Client: The target is a TusA family sulfurtransferase protein from Methanosarcinales: METLDSRGRYCPIPLFHTKRKLEDMSSGDVLEVISDDVTAQETIPRWCQMHDHEIVSIEELNGHFKISVRKC

My starting nanobody is: QVQLVESGGGLVQVGGSLRLSCVVSGSDSEWGSRGWYRQAPGKRREMVADIQSDGIKIYAGSVKGRFTISRDNAKKTSYLQMNNVKPEDTGVYYCRLRESGPYWGQGTQVTVSS

Structure prediction before any mutation:
């Protein structure tokens, strides 16, 4: 499991970093993306699902979100 | 003032089905994303499903294939169809509207009994 802290970054940066990180990971690995960008809250899960990655969880935290994605 | 009202929660047997509804009032936008989240005791509130403004549906892996999110923009209502429910689906289910800020309903309890 790897963690990408993208807080303080805004669209399209959080999505771009998520894409880059997933490209370097092995199938079955989990990436935790931490973001406080309201746009990334929609675009990251959408992009991941569109590219056949599993949305393991999305947790609401105070002022940010933790998006856990399994590379498939 | 935006208000979200959930309904349809209750007791359901393992393997059963339940349909949740969320009516939005006070919003002039049919364009916002509608979501369903749940919270089990001692856990953080987690996404179950989201239907985005353009109709794209996102599901948590734990419910994919069992739950279906939909919306009726004319009725300002979103729905969560829960099929083949499991004990881990027990929790308070909240609907969410995302526009200028997150709006939450009060929650509706779903309890899965064996």
């Amino acid at each position: 499991m790897e963690t990408l802290d993208s807080r303080g970054r805004y669209c399209p940066i959080p999505l771009f970093h998520t894409k880059r990180k997933l490209e370097d990971m092995s199938s079955g690995d989990v990436l935790e993306v931490i973001s406080d960008d309201v746009t990334a809250q929609e675009t990251i899960p959408r992009w991941c699902q569109m590219h056949d990655h599993e949305i393991v969880s999305i947790e609401e935290l105070n002022g940010h979100f933790k998006i856990s994605v399994r590379k498939c | 003032q935006v208000q979200l009202v959930e309904s349809g929660g209750g007791l359901v047997q393992v393997g059963g089905s339940l349909r949740l509804s969320c009516v939005v009032s006070g919003s002039d936008s049919e364009w916002g994303s509608r979501g369903w989240y749940r919270q089990a005791p001692g856990k953080r509130r987690e996404m179950v499903a989201d239907i985005q403004s353009d109709g794209i549906k996102i599901y948590a892996g734990s419910v994919k294939g069992r739950f279906t999110i939909s919306r009726d923009n004319a009725k300002k209502t979103s729905y969560l169809q829960m099929n083949n429910v499991k004990p881990e689906d027990t929790g308070v289910y909240y609907c969410r509207l995302r526009e200028s800020g997150p709006y939450w309903g009060q929650g509706t309890q779903v309890t899965v009994s064996s």

How does it sit?

Consultant: Nothing here is measured: structures and outcomes alike are computed. Numbering runs sequentially along each chain, and residues are the nanobody's unless I assign them to the target.

CDR2 lies against a target helix bearing Glu42, Pro45, Arg46 and Gln49. Framework residues Arg45, Met47 and Gly61 make backbone hydrogen bonds along a neighboring target strand. Asp54, Arg96 and Arg98 form salt bridges with target Arg46, Glu60 and Glu42, respectively.

Client: How does the variant with lysine in place of Gln52, in CDR2, compare with the start?

Consultant: It falls short in predicted affinity. Lysine gains a salt bridge with target Glu42 but loses glutamine's hydrogen bonds to that residue's backbone and to target Arg46. A positive charge may sit poorly beside that arginine. The start remains the incumbent.

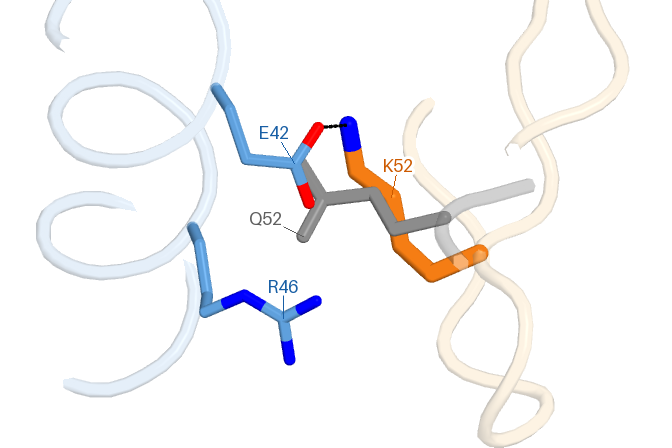
Lysine in place of Gln52 near target Glu42 and Arg46, with the old side chain gray, the new one orange and target residues blue. The close-ups each come from a single predicted structure, whose polar contacts are dashed; the text counts only contacts that most of the models share.

Client: Are phenylalanine in place of Asp54 and lysine in place of Arg96 predicted to strengthen binding?

Consultant: No, it appears weaker. In CDR3, lysine keeps the salt bridge with target Glu60, while in CDR2, phenylalanine loses the one with target Arg46 and finds no steady contact. Neither substitution can be blamed alone.

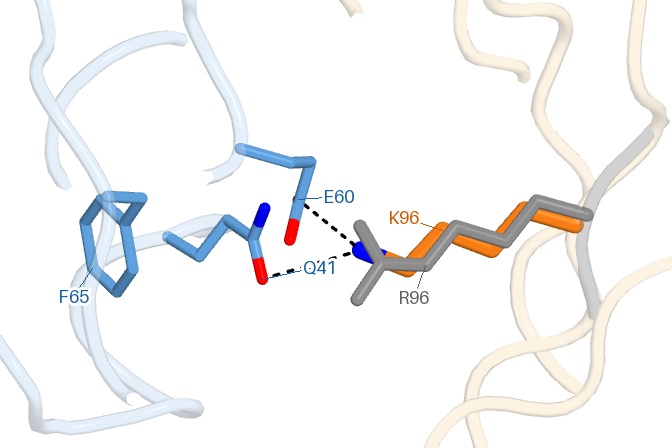
Lysine in place of Arg96, with target Gln41, Glu60 and Phe65.

Client: Which way does affinity move with leucine in place of Gln52, phenylalanine in place of Ile56 and valine in place of Pro102?

Consultant: Upward, by prediction, and all three carry forward. Leucine trades hydrogen bonds for packing against target Glu42 and Arg46. Phenylalanine keeps isoleucine's contact with target Arg46 and also reaches target Met50. Position 102, in CDR3, has no steady contact either way. Covering the helix's nonpolar atoms plausibly helps, though the credit cannot be divided.

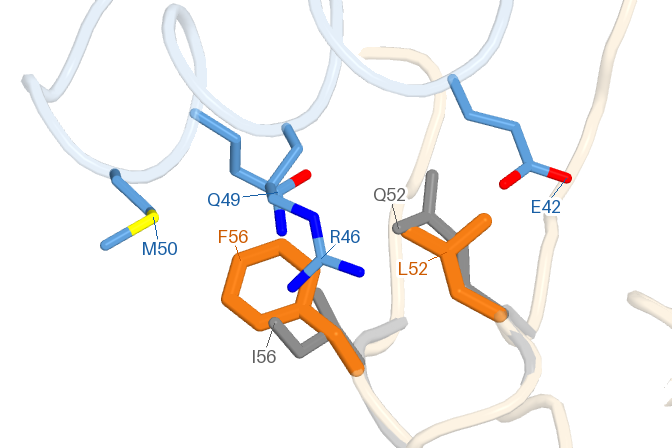
Leucine in place of Gln52 and phenylalanine in place of Ile56, with target Glu42, Arg46, Gln49 and Met50.

Client: How do serine in place of Glu30, glycine in place of Asp54 and tryptophan in place of Arg98 compare with the incumbent?

Consultant: They are predicted to fall far short, with no reliable binding arrangement. Glu30, in CDR1, had no steady contact, but Asp54 paired with target Arg46, and Arg98 engaged target Val38 and Glu42. Removing both charges while adding bulk may be too much.

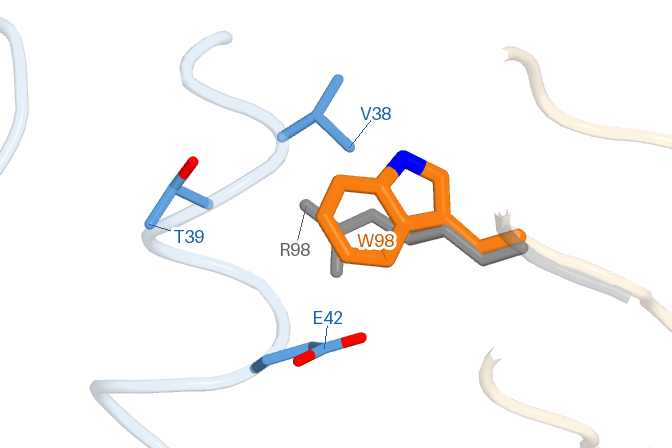
Tryptophan in place of Arg98, with target Val38, Thr39 and Glu42.

Client: Is asparagine in place of Ser33, in CDR1, predicted to bind more strongly?

Consultant: No, it appears comparable, so the incumbent stays. Both small polar side chains hydrogen-bond to target Glu42, and a few contacts lost elsewhere seem to cost little.

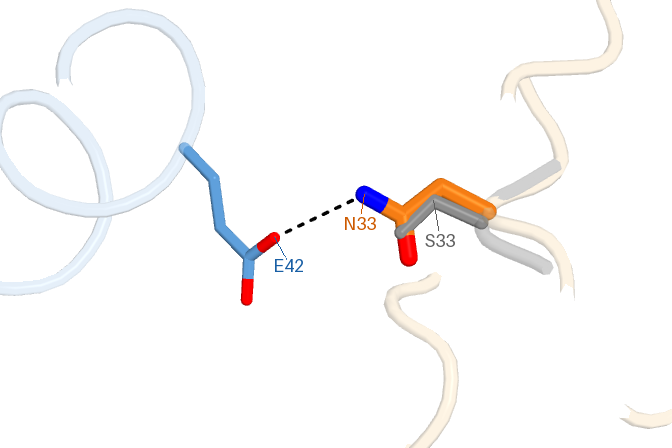
Asparagine in place of Ser33, with target Glu42.

Client: Where does affinity go with isoleucine in place of Lys57, leucine in place of Arg98 and glycine in place of Ser100?

Consultant: Downward, as modelled. Position 57 keeps its backbone hydrogen bond to target Gln49, and position 100 has no steady contact before or after. Leucine still touches target Val38 but loses the salt bridge with target Glu42, a possible cause.

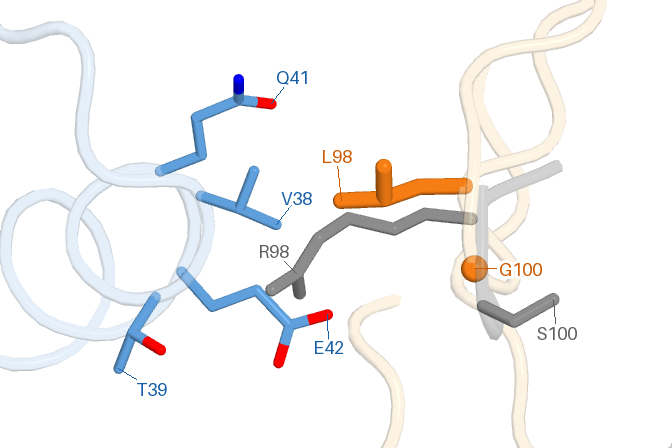
Leucine in place of Arg98 and glycine in place of Ser100, with target Val38, Gln41 and Glu42.

Client: How does the variant with tyrosine in place of Asp54 and leucine in place of Arg98 compare?

Consultant: It falls short of the incumbent's predicted affinity. The salt bridges with target Arg46 and Glu42 both go; tyrosine finds no steady partner, and leucine touches only target Val38. New hydrogen bonds from Ser53 apparently do not compensate.

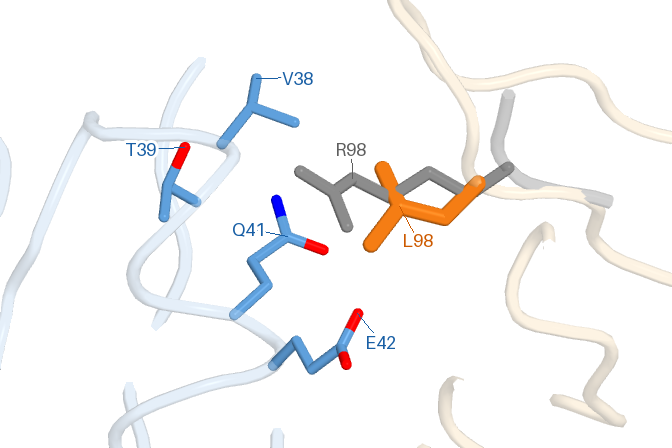
Leucine in place of Arg98, with target Val38, Gln41 and Glu42.

Client: Are glutamate in place of Leu52, leucine in place of Phe56 and leucine in place of Tyr59 predicted to strengthen binding?

Consultant: No, it appears far weaker, and the model cannot place this variant with confidence. Glutamate would bring negative charge beside target Glu42, and leucine offers less surface than Phe56 to target Arg46 and Met50. Tyr59 had bonded to target Gln49 through its backbone. Any of these substitutions could contribute.

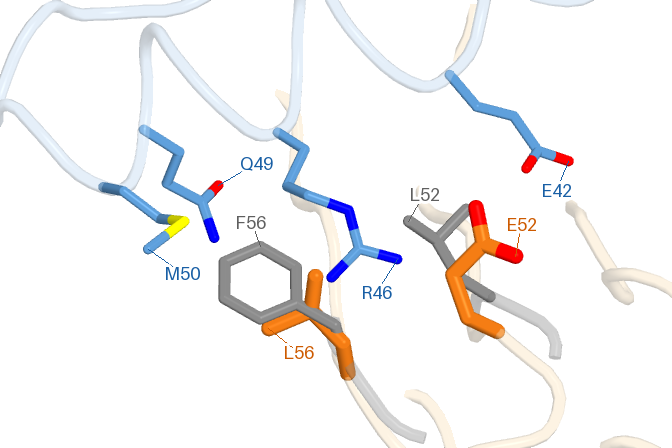
Glutamate in place of Leu52 and leucine in place of Phe56, laid onto the earlier design's pose, with target Glu42, Arg46, Gln49 and Met50.

Client: Which direction does affinity take with leucine in place of Lys57, in CDR2?

Consultant: Upward in the prediction, making this the incumbent. The backbone bond to target Gln49 persists, with no new side-chain contact. Nearby, Ser53 takes over from Ser33 in bonding to target Glu42, and Ile58 regains contact with target Gln49. The benefit may be indirect, through how the loop settles.

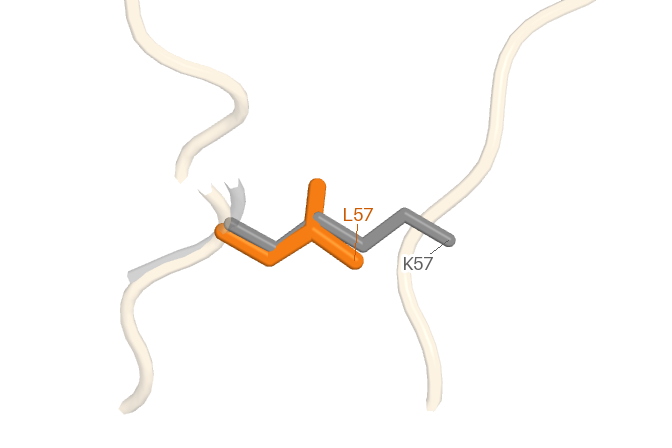
Leucine in place of Lys57, with no target residue close enough to draw.

Client: How do serine in place of Phe56, lysine in place of Arg96 and proline in place of Arg98 compare?

Consultant: They fall far short in predicted affinity. Serine only grazes target Arg46, where the ring covered target Arg46, Gln49 and Met50. Both CDR3 positions lose their contacts, including salt bridges with target Glu60 and Glu42. Extra bonds along the strand evidently cannot offset this.

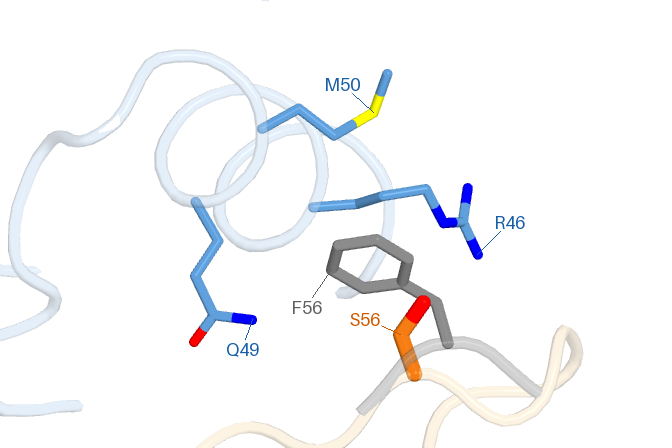
Serine in place of Phe56, with target Arg46, Gln49 and Met50.

Client: Are glycine in place of Asp54 and leucine in place of Phe56 predicted to strengthen binding?

Consultant: No, it appears much weaker. Glycine gives up the salt bridge with target Arg46. Leucine still touches that arginine but misses target Gln49 and Met50, suggesting poorer coverage of the helix. Arg96 also loses target Glu60.

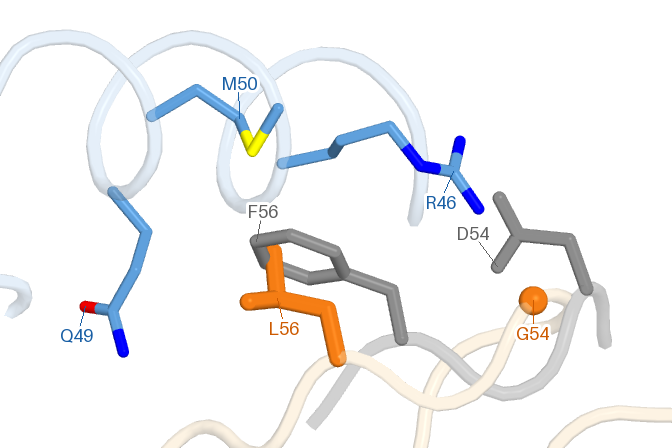
Glycine in place of Asp54 and leucine in place of Phe56, with target Arg46, Gln49 and Met50.

Client: Which way does affinity move with isoleucine in place of Arg34 and phenylalanine in place of Tyr59?

Consultant: Upward, as computed, and both join the incumbent. The contacts do not explain it: position 34, in CDR1, has no steady partner either way, and position 59 keeps its backbone bond to target Gln49. Arg98 even loses its salt bridge with target Glu42, so that pairing looks dispensable here.

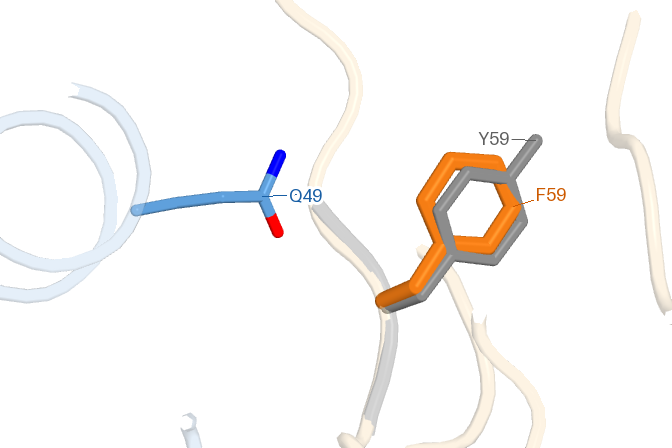
Phenylalanine in place of Tyr59, with target Gln49.

Client: How does glycine in place of Asp54, by itself, compare with the incumbent?

Consultant: It closely matches the predicted affinity and is not adopted. The salt bridge with target Arg46 disappears at little apparent cost. That points toward leucine at 56 as the problem in the earlier pair, although the background has since changed.

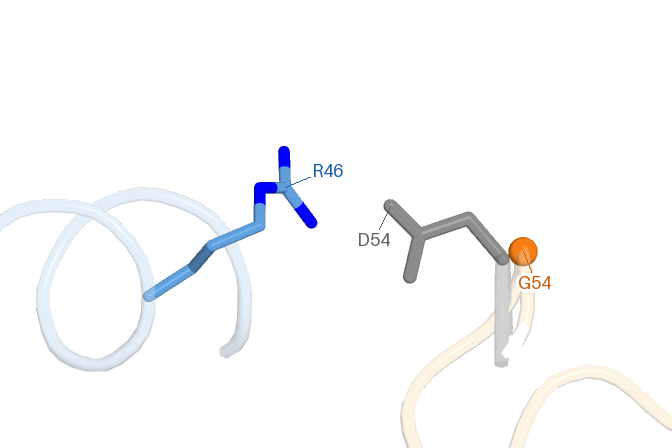
Glycine in place of Asp54, with target Arg46.

Client: Are asparagine in place of Ser53 and glutamine in place of Arg96 predicted to strengthen binding?

Consultant: No, it appears weaker. Asparagine loses serine's backbone and side-chain hydrogen bonds to target Glu42, and neutral glutamine loses the salt bridge with target Glu60. Either loss could matter.

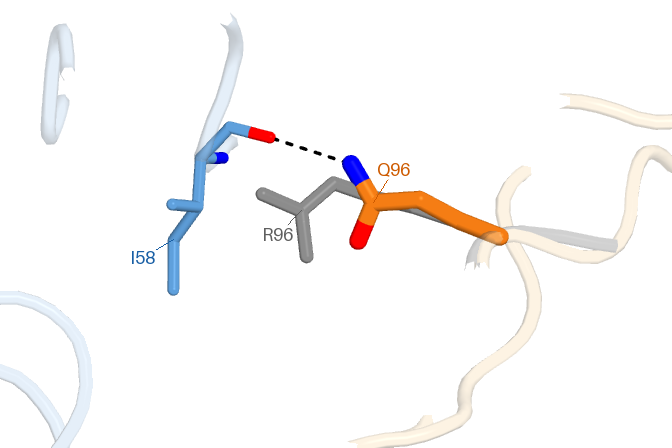
Glutamine in place of Arg96, with the old binder laid onto the new pose and target Ile58 drawn.

Client: Where does affinity go with proline in place of Asp54?

Consultant: Sharply downward, by prediction. The salt bridge with target Arg46 goes, but glycine tolerated that. Here Ser53 also lets go of target Glu42, and Ile58 of target Gln49, so I infer that proline's constrained backbone distorts CDR2.

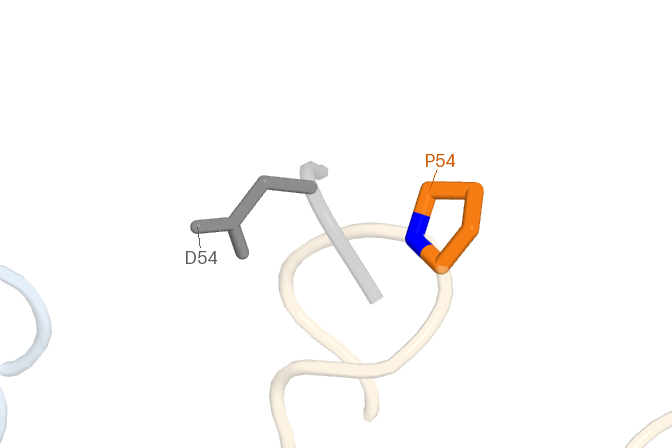
Proline in place of Asp54, with the old binder laid onto the new pose and no target residue close enough to draw.

Client: How do lysine in place of Ser53 and glutamate in place of Arg96 compare?

Consultant: They fall short of the incumbent in the prediction. Despite its complementary charge, lysine loses serine's hold on target Glu42. Glutamate hydrogen-bonds to target Gln41 but forfeits the salt bridge with target Glu60, which it would tend to repel.

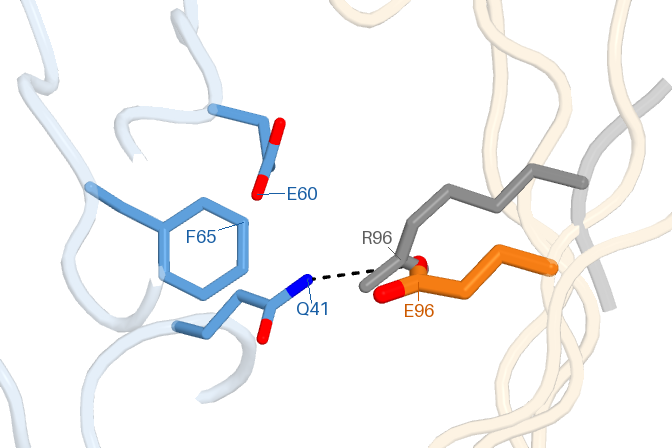
Glutamate in place of Arg96, with target Gln41, Glu60 and Phe65.

Client: Are leucine in place of Phe56 and tyrosine in place of Phe59 predicted to strengthen binding?

Consultant: No, it appears far weaker. Leucine keeps only target Arg46, missing target Gln49 and Met50. Position 59 loses its backbone bond to target Gln49, and Arg96 its salt bridge. Earlier incumbents accommodated Tyr59, so I suspect the missing ring at 56.

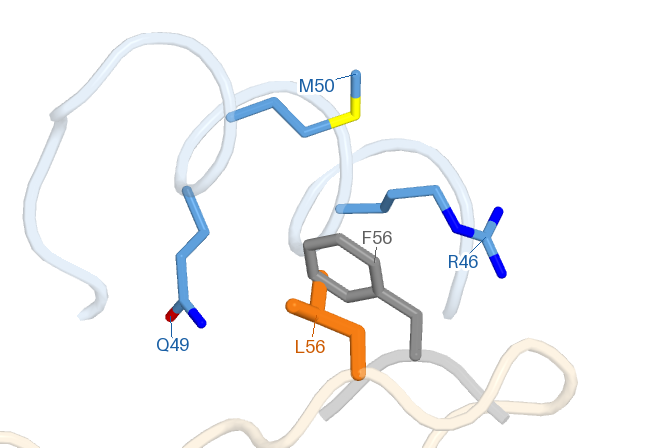
Leucine in place of Phe56, with target Arg46, Gln49 and Met50.

Client: Which design comes out best, and what does this target want?

Consultant: The incumbent carrying Ile34, Leu52, Phe56, Leu57, Phe59 and Val102 has a confidently modelled interface and is predicted to bind far better than the start: QVQLVESGGGLVQVGGSLRLSCVVSGSDSEWGSIGWYRQAPGKRREMVADILSDGFLIFAGSVKGRFTISRDNAKKTSYLQMNNVKPEDTGVYYCRLRESGVYWGQGTQVTVSS

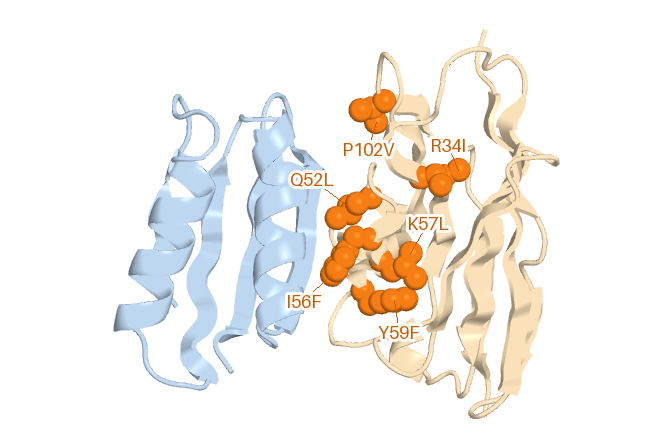
The final complex, with the target pale blue, the binder pale orange and side chains that differ from the start as orange spheres.

The predictions favor nonpolar cover for the target helix: leucine at 52 against target Glu42 and Arg46, an aromatic ring at 56 across target Arg46, Gln49 and Met50, and isoleucine at 58 against target Pro45, Gln49 and Ile55. Small, polar Ser53 suits target Glu42, and positive Arg96 suits target Glu60, though neither was varied alone.

Backbone bonds complete the interface, from 57 and 59 to target Gln49, and from 47 and 61 to target Ile58 and Ile55. Leucine is favored at 57, and Phe59 together with Ile34, perhaps indirectly. Position 54 accepts aspartate or glycine.

The predictions argue against proline at 54 and lysine at 52. With less certainty, since those substitutions came in groups, they also disfavor glutamate at 52, smaller side chains at 56, larger ones at 53, and replacing the arginine at 96 or 98.